# Nanobody variants against a YqcC-like protein

The surface covered by this nanobody lay across helices and adjoining loops of the YqcC-like domain-containing protein from Thiopseudomonas alkaliphila. It mixed aromatic and aliphatic side chains with prolines, polar groups and charges of both signs.

Target sequence: MSAEIRAQLASAFEELVIEMQALDWWTLPRPSLAALASEQPFAADTMAFNQWLRWVFVERLQALLDSPESALPTRCSIEPMAEYMHQHELEKVAALLAKLRLIDQLLTQE

Starting nanobody: EVQLVESGGGLVQPGGSLRLSCAASGFTSSNYVMSWVRQAPGKGLEWVATIIDFFDWTYYVDSVKGRFTISRDNAKKSLYLQMNSLRAEDTAVYYCAAIEFLRGRRPRPREYRGQGTLVTVSS

Backbone model:
């Protein structure tokens, strides 16, 4: 897998973390182990979408970046769900959505 | 225009297998989530499986876990449902469904469903 894509992903990830910190989403409470074991898409039955971003999406991306031998996914499309779930606060989350869009682009093979 | 075209249905005996395919075209963005839903005779729609564009994570209704496998080929814009160990209660019209997320201040994603393919499981 391209070292350039991984470097860009690491940079975009750091920027995403900054935006989550600005929104006070970085300190959201960690879900229980039972909640994290949800078998529903985006764990929608057990946690809010911003908790899923913090504790499932971000943690999985961090693990990917920490493991250079791991295969990158060939498609990622999380920004549209984030926009939909936060449609009542789009101006507040605009910078976060831009970072998710960049991550989606980096992880999607055309 | 968006088109979802299912194929692969048919008549099969209990314990048999079928593979459904869905060809997708016409989306204005690459940001859509795809699912299989089904409708048994005289019943409402039941969600069956979803695949999301994050490490190809898959989700299934309990009644099909371990028997059905959803998969996706993004290059071919195709969705698949491999159905094994079929039972009479799996008899239904199976639909490919999609939710397309459009950028901007749109409050709702666009929802699409194909015309379906009939699966009949009978002795």
């Amino acid at each position: 897998m391209s070292a350039e894509i991984r470097a860009q992903l690491a940079s975009a990830f750091e920027e995403l973390v900054i935006e989550m910190q600005a929104l006070d989403w970085w300190t959201l409470p960690r879900p229980s182990l039972a909640a994290l074991a949800s078998e529903q898409p985006f764990a929608a039955d057990t946690m809010a979408f911003n908790q899923w971003l913090r504790w499932v999406f971000v943690e999985r991306l961090q693990a990917l970046l920490d493991s250079p031998e791991s295969a990158l996914p060939t498609r990622c499309s999380i920004e549209p769900m984030a926009e939909y779930m936060h449609q009542h606060e789009l101006e507040k989350v605009a910078a976060l959505l831009a970072k998710l869009r960049l991550i989606d682009q980096l992880l999607t093979q055309e | 225009e968006v088109q979802l075209v299912e194929s692969g249905g048919g008549l099969v005996q209990p314990g048999g297998s079928l593979r459904l395919s869905c060809a997708a075209s016409g989306f204005t963005s690459s940001n859509y989530v795809m699912s299989w839903v089904r409708q048994a005779p005289g019943k409402g729609l039941e969600w069956v499986a979803t695949i999301i564009d994050f490490f190809d994570w898959t989700y299934y209704v309990d009644s099909v876990k371990g028997r059905f496998t959803i998969s996706r080929d993004n290059a071919k814009k195709s969705l698949y449902l491999q159905m094994n160990s079929l039972r009479a209660e799996d008899t239904a019209v199976y639909y490919c469904a999609a939710i397309e997320f459009l950028r901007g201040r749109r409050p709702r994603p666009r929802e699409y469903r194909g015309q379906g393919t009939l699966v009949t499981v009978s002795s």

All structures and outcomes were computed, with each change judged from a predicted interface and not by experiment. Residues were numbered sequentially along each chain, without an antibody numbering scheme. Each trial made its replacements in the running best binder, initially the starting nanobody.

## Trial 1: Asp53→Thr/Tyr59→Trp

Both replacements fell in CDR2. The starting nanobody had no reliable placement on the target, so neither old residue had assignable contacts. Predicted affinity was compromised, and the start remained the running best. The variant could not be placed reliably either, leaving the decline unexplained.

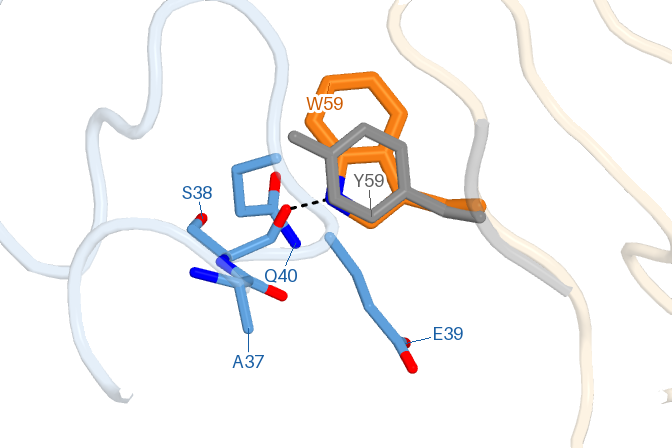
Tyr59→Trp near target Ala37, Ser38, Glu39 and Gln40, with the old binder laid onto the new pose, the old side chain gray, the new one orange and target residues blue. In every panel, a dashed line is a polar contact in that particular model; the discussion ignores those that don't recur across predictions.

## Trial 2: Asp53→Pro/Arg108→Thr

This trial changed charged residues in CDR2 and CDR3, again with no known contacts beforehand. Carrying both replacements, the nanobody was predicted to be a stronger binder, and it became the running best.

It now adopted a defined pose. Binder Pro53 rested against target Arg75 and Ser77, forming a backbone-to-backbone hydrogen bond with the serine, while binder Thr108 grazed target Tyr84. Proline may have steadied CDR2, or losing the arginine may have eased the approach of CDR3, but the two effects were not separated.

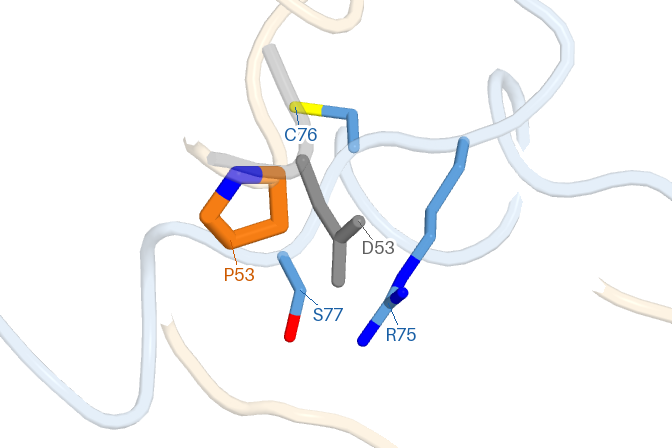
Asp53→Pro beside target Arg75, Cys76 and Ser77.

## Trial 3: Phe54→Met

Binder Phe54, in CDR2, sat among target Trp52, Phe57, Arg60, Cys76 and Ile78. The methionine variant was modelled as binding far less tightly than the running best and was dropped. No dependable pose remained. Methionine is also hydrophobic, so this partly aromatic pocket probably favored the shape and rigidity of a flat ring.

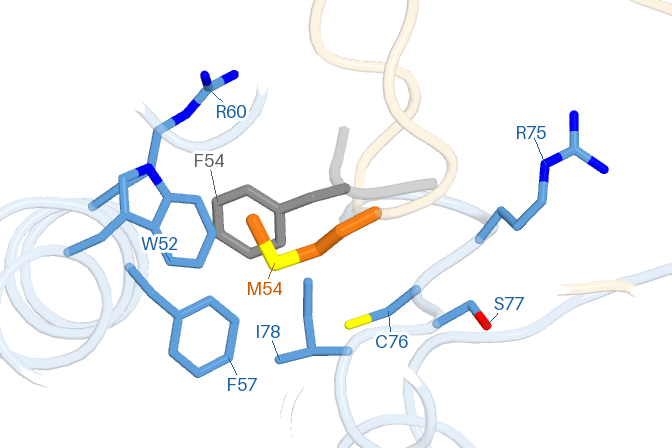
Phe54→Met among target Trp52, Phe57, Arg60, Cys76 and Ile78.

## Trial 4: Tyr59→Leu

Binder Tyr59 lay against Gln40 and Pro41 in a target loop. In silico, the leucine variant's affinity declined sharply relative to the running best, so tyrosine stayed. The variant's placement was uncertain. Aromatic rings often stack well on proline, and the shorter, branched leucine may have been unable to reproduce that fit.

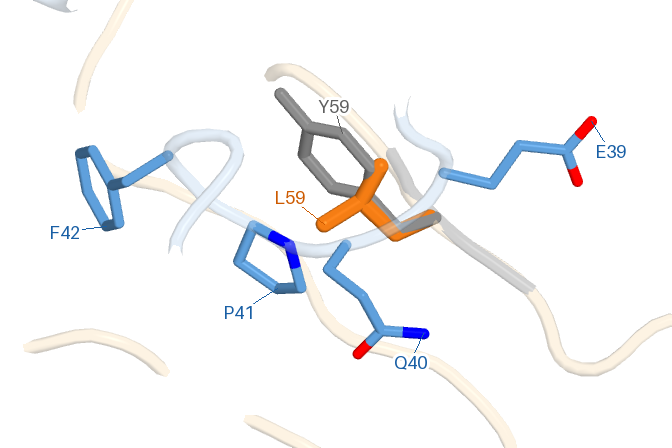
Tyr59→Leu laid onto the earlier design's pose, with target Glu39, Gln40, Pro41 and Phe42.

## Trial 5: Tyr59→Arg

The same tyrosine, resting on target Gln40 and Pro41, was exchanged for a long, positively charged side chain. Predicted recognition of the target was far poorer, and the running best stood. No trustworthy pose emerged. Any attraction to nearby target Glu39 apparently could not make up for losing the tyrosine ring.

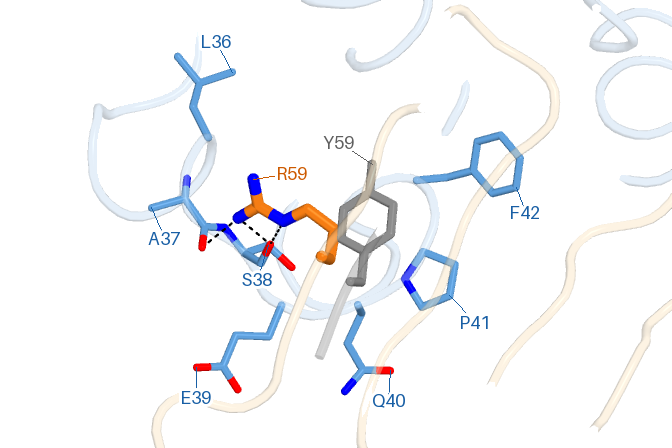
Tyr59→Arg beside the target stretch from Leu36 to Phe42.

## Trial 6: Pro53→Leu/Phe54→Gly

Binder Pro53 met target Arg75 and Ser77, while its neighbor Phe54 occupied the pocket around target Trp52 and Phe57. Computed affinity was severely compromised, and the pair was discarded. The binder no longer had a settled position. Glycine presumably left the pocket empty and the loop looser, although the leucine's share of the loss was unknown.

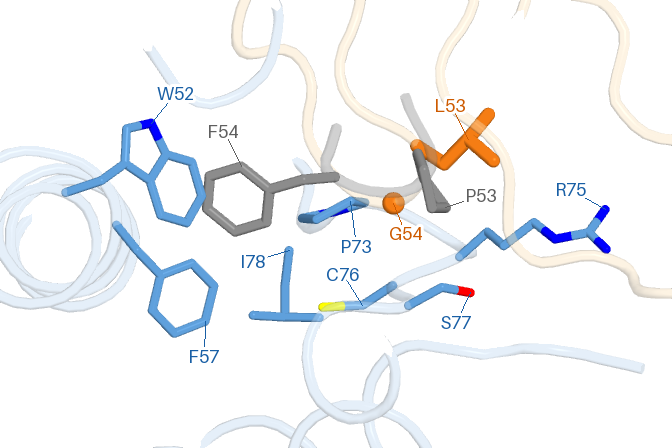
Pro53→Leu/Phe54→Gly with target Trp52, Phe57, Pro73 and Arg75 through Ile78.

## Trial 7: Arg105→Glu

This replacement reversed a charge in CDR3, where binder Arg105 only brushed target Leu90. With glutamate, the nanobody was expected to bind more strongly than the running best, and the change was carried forward.

Binder Glu105 made no consistent contact with the target, so direct interactions did not explain the gain. A shift in overall charge or loop conformation may have contributed.

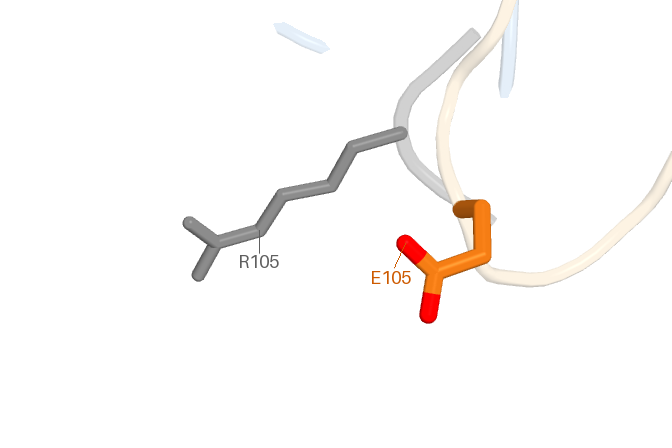
Arg105→Glu, with the old binder laid onto the new pose and no target residue close enough to draw.

## Trial 8: Gly104→His

Binder Gly104, also in CDR3, hydrogen-bonded through its backbone to target Glu83. The histidine variant was predicted to bind much less tightly than the running best, and glycine was retained. The histidine found no stable partner, and the hydrogen bond was gone. Glycine's small size or backbone freedom probably let the loop lie close to the target helix.

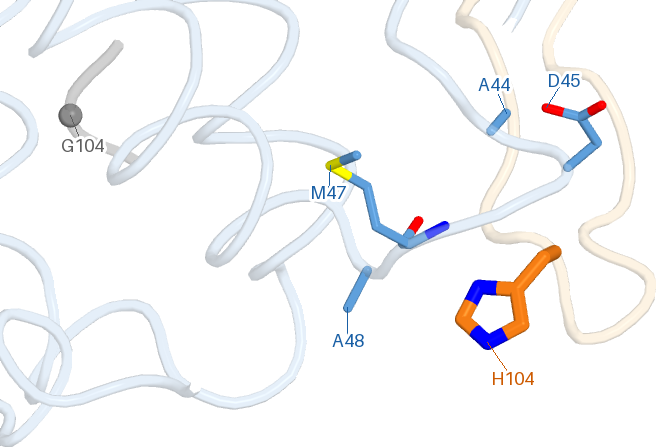
Gly104→His near target Ala44, Asp45, Met47 and Ala48, with the old binder laid onto the new pose.

## Trial 9: Asn31→Arg/Pro53→Asp

Binder Asn31, in CDR1, touched target Ser77 and Pro80. Binder Pro53, here returned to its starting identity, lay against target Arg75 and Ser77. In silico, affinity improved over the running best, and both replacements were kept.

Binder Arg31 formed salt bridges with target Glu79 and Glu83 while still touching Pro80 of that helix. Binder Asp53 preserved the backbone bond to target Ser77, reached target Cys76 and formed a salt bridge with target Arg75. Complementary charges plausibly helped, though this trial could not apportion the credit.

Elsewhere, binder Trp47 and Pro107 gained packing against target Pro41 and Gln87, respectively. Binder Val33, Phe54 and Arg103 lost their respective packing against target Phe42, Cys76 and Glu79.

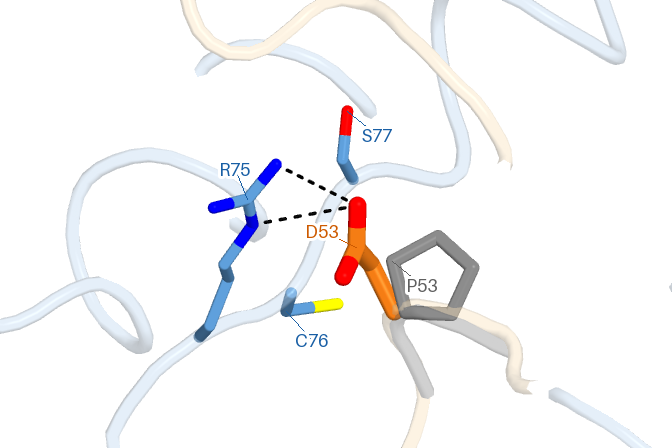
Pro53→Asp beside target Arg75, Cys76 and Ser77.

## Trial 10: Asp53→Tyr/Phe55→Trp

Two CDR2 side chains were enlarged: Asp53, which lay along target Arg75, Cys76 and Ser77, and Phe55, which leaned on target Arg60, Leu64 and Pro73. Modelled recognition was far poorer than for the running best, and neither replacement was kept. The variant lacked a credible pose. Either ring could have crowded a closely fitted part of the interface.

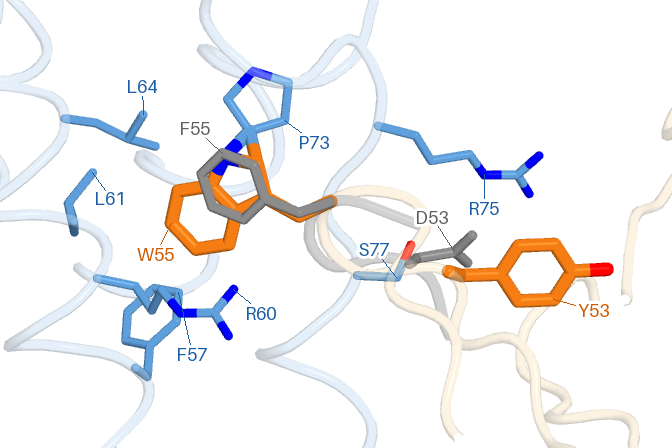
Asp53→Tyr/Phe55→Trp with target Arg60, Leu64, Pro73, Arg75 and Ser77.

## Trial 11: Pro107→Met

Binder Pro107, in CDR3, rested on target Gln87. Predicted affinity was compromised with methionine, so proline stayed. The new side chain left the glutamine and only skimmed target Glu83, although binder Phe54 regained contact with target Cys76. Proline's compact ring may have both supplied packing and held this turn in shape.

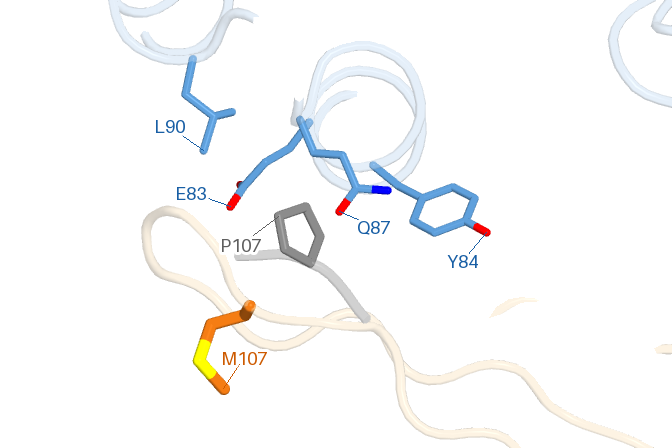
Pro107→Met near target Glu83, Tyr84, Gln87 and Leu90.

## Trial 12: Phe54→Tyr/Trp57→Glu

In CDR2, Phe54 was surrounded by target Trp52, Phe57, Arg60, Leu61 and Ile78, while binder Trp57 covered target Val56 and Arg60. Carrying both replacements, the nanobody was computed to be a far weaker binder than the running best and was set aside.

Its contacts could not be assigned. Burying a hydroxyl in the pocket or trading a broad ring for a charge beside valine could each have been costly.

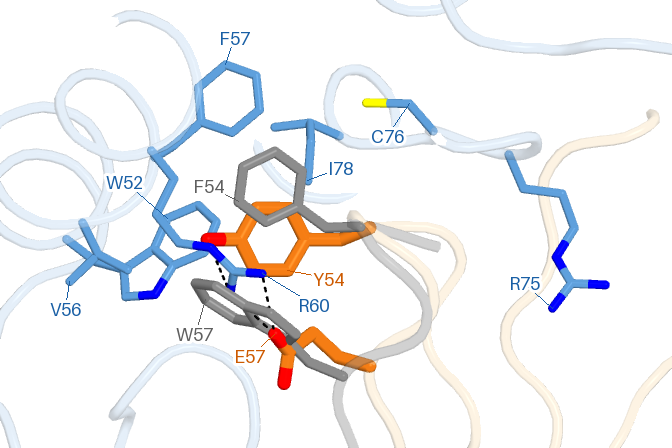
Phe54→Tyr/Trp57→Glu with target Trp52, Val56, Phe57, Arg60 and Ile78.

## Trial 13: Phe55→Met/Arg103→Phe

Binder Phe55 contacted target Arg60, Leu64 and Pro73. In CDR3, Arg103 formed a salt bridge with target Glu79 but also pressed against the like-charged target Arg101. The variant was predicted to bind far less tightly, leaving the running best unchanged.

No reliable pose was found. Any relief from repulsion was probably outweighed by losing the salt bridge, the CDR2 ring or both.

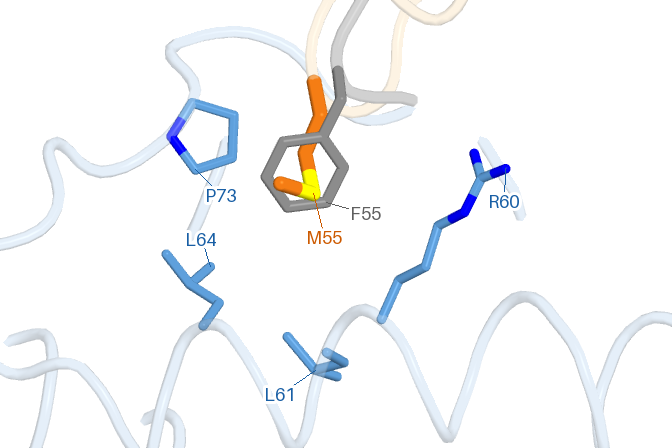
Phe55→Met beside target Arg60, Leu61, Leu64 and Pro73.

## Trial 14: Tyr59→Asp

Binder Tyr59 now lay across target Glu39, Gln40 and Pro41. In silico, the aspartate variant's affinity fell steeply relative to the running best, and it was rejected. Its position on the target was unresolved. Repulsion from target Glu39 was possible, but the losses with leucine and arginine pointed to the missing ring as the shared cause.

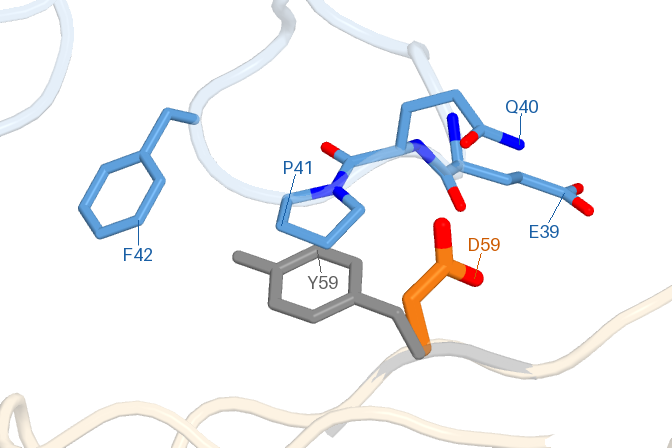
Tyr59→Asp beside target Glu39, Gln40, Pro41 and Phe42.

## Trial 15: Pro109→Ala

Binder Pro109, in CDR3, sat against target Tyr84. In the alanine variant, predicted recognition was better, making it the running best.

Alanine kept the tyrosine contact. Binder Arg103 added a salt bridge with target Glu83, and binder Pro107 reached target Leu90. Releasing the backbone constraint at position 109 may have let CDR3 settle more closely along the target.

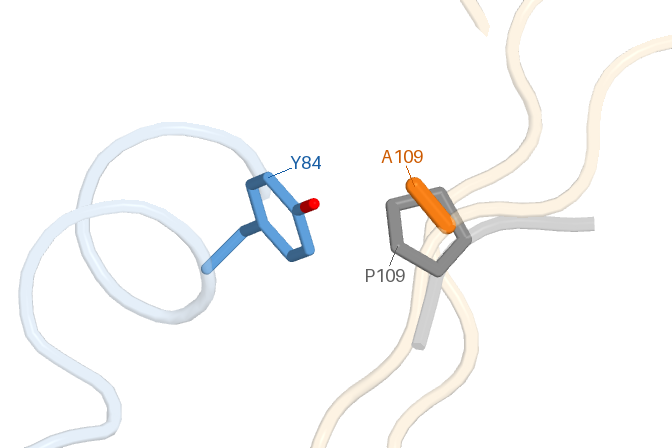
Pro109→Ala against target Tyr84.

## Trial 16: Arg31→Leu

Binder Arg31 paired with target Glu79 and Glu83 and lay over target Pro80. Computed affinity was heavily compromised with leucine, so arginine was retained.

Leucine formed no salt bridges and only glanced off target Arg75. Binder Trp47, Asp53 and Phe54 lost packing against target Pro41, Cys76 and Leu61, respectively, while new contacts arose with target Ser77, Pro80 and Glu83. This single replacement suggested that a long, positive side chain helped anchor CDR1 on the acidic patch.

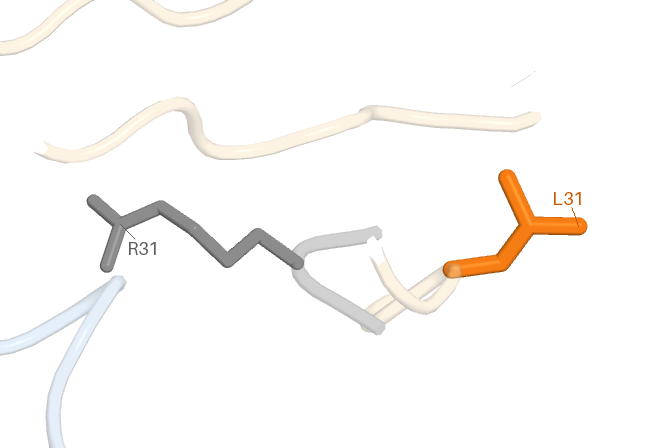
Arg31→Leu, with the old binder laid onto the new pose and no target residue near enough to show.

## Trial 17: Asp53→Asn

Binder Asp53 had a salt bridge with target Arg75, packing against target Cys76 and a backbone bond to target Ser77. Carrying its neutral counterpart, the nanobody was predicted to bind about as well as the running best, which stayed in place.

Asparagine lost the salt bridge and the cysteine contact but kept the backbone bond and the packing against target Arg75 and Ser77. Charge here therefore seemed dispensable, consistent with proline having been accommodated earlier.

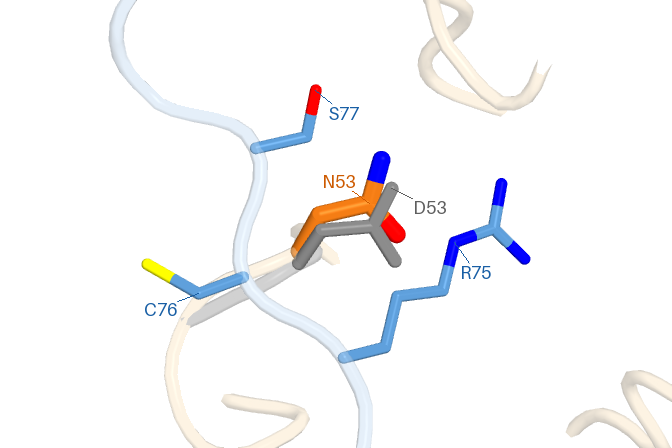
Asp53→Asn beside target Arg75, Cys76 and Ser77.

## The overall best design

The trial 15 variant was the overall best, with a confidently modelled interface and far better predicted binding than the start. It carried Asn31→Arg/Arg105→Glu/Arg108→Thr/Pro109→Ala, with binder position 53 back at aspartate.

Final sequence: EVQLVESGGGLVQPGGSLRLSCAASGFTSSRYVMSWVRQAPGKGLEWVATIIDFFDWTYYVDSVKGRFTISRDNAKKSLYLQMNSLRAEDTAVYYCAAIEFLRGERPTAREYRGQGTLVTVSS

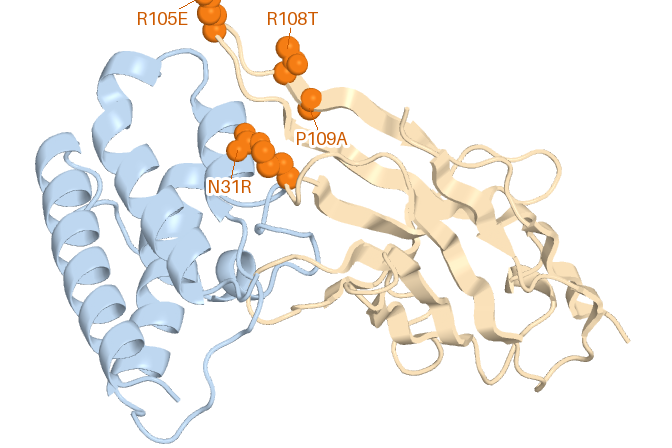
The whole final complex, with the target pale blue, the binder pale orange and side chains that differ from the start as orange spheres.

## What the predictions favored

The predictions favored an aromatic CDR2, with binder Phe54 in the pocket around target Trp52 and Phe57, and binder Tyr59 on target Gln40 and Pro41. Binder Phe55 and Trp57 extended that packing around target Arg60, though neither was changed alone. Binder position 53 suited a compact residue that preserved the backbone bond to target Ser77, with aspartate and asparagine about equal.

Against target Glu79 and Glu83, the predictions favored positive charge from binder Arg31 and, on weaker evidence, binder Arg103. CDR3 fared best with Gly104, Glu105, Pro107 and Ala109, so the value of proline depended on its position. Binder Phe101 covered target Pro80, Met81 and Tyr84 but was never varied, and binder Thr108 was never tested separately.

The predictions argued against removing the rings at binder positions 54 and 59, placing leucine at 31, and introducing histidine at 104 or methionine at 107. They also disfavored enlarging binder positions 53 and 55 together.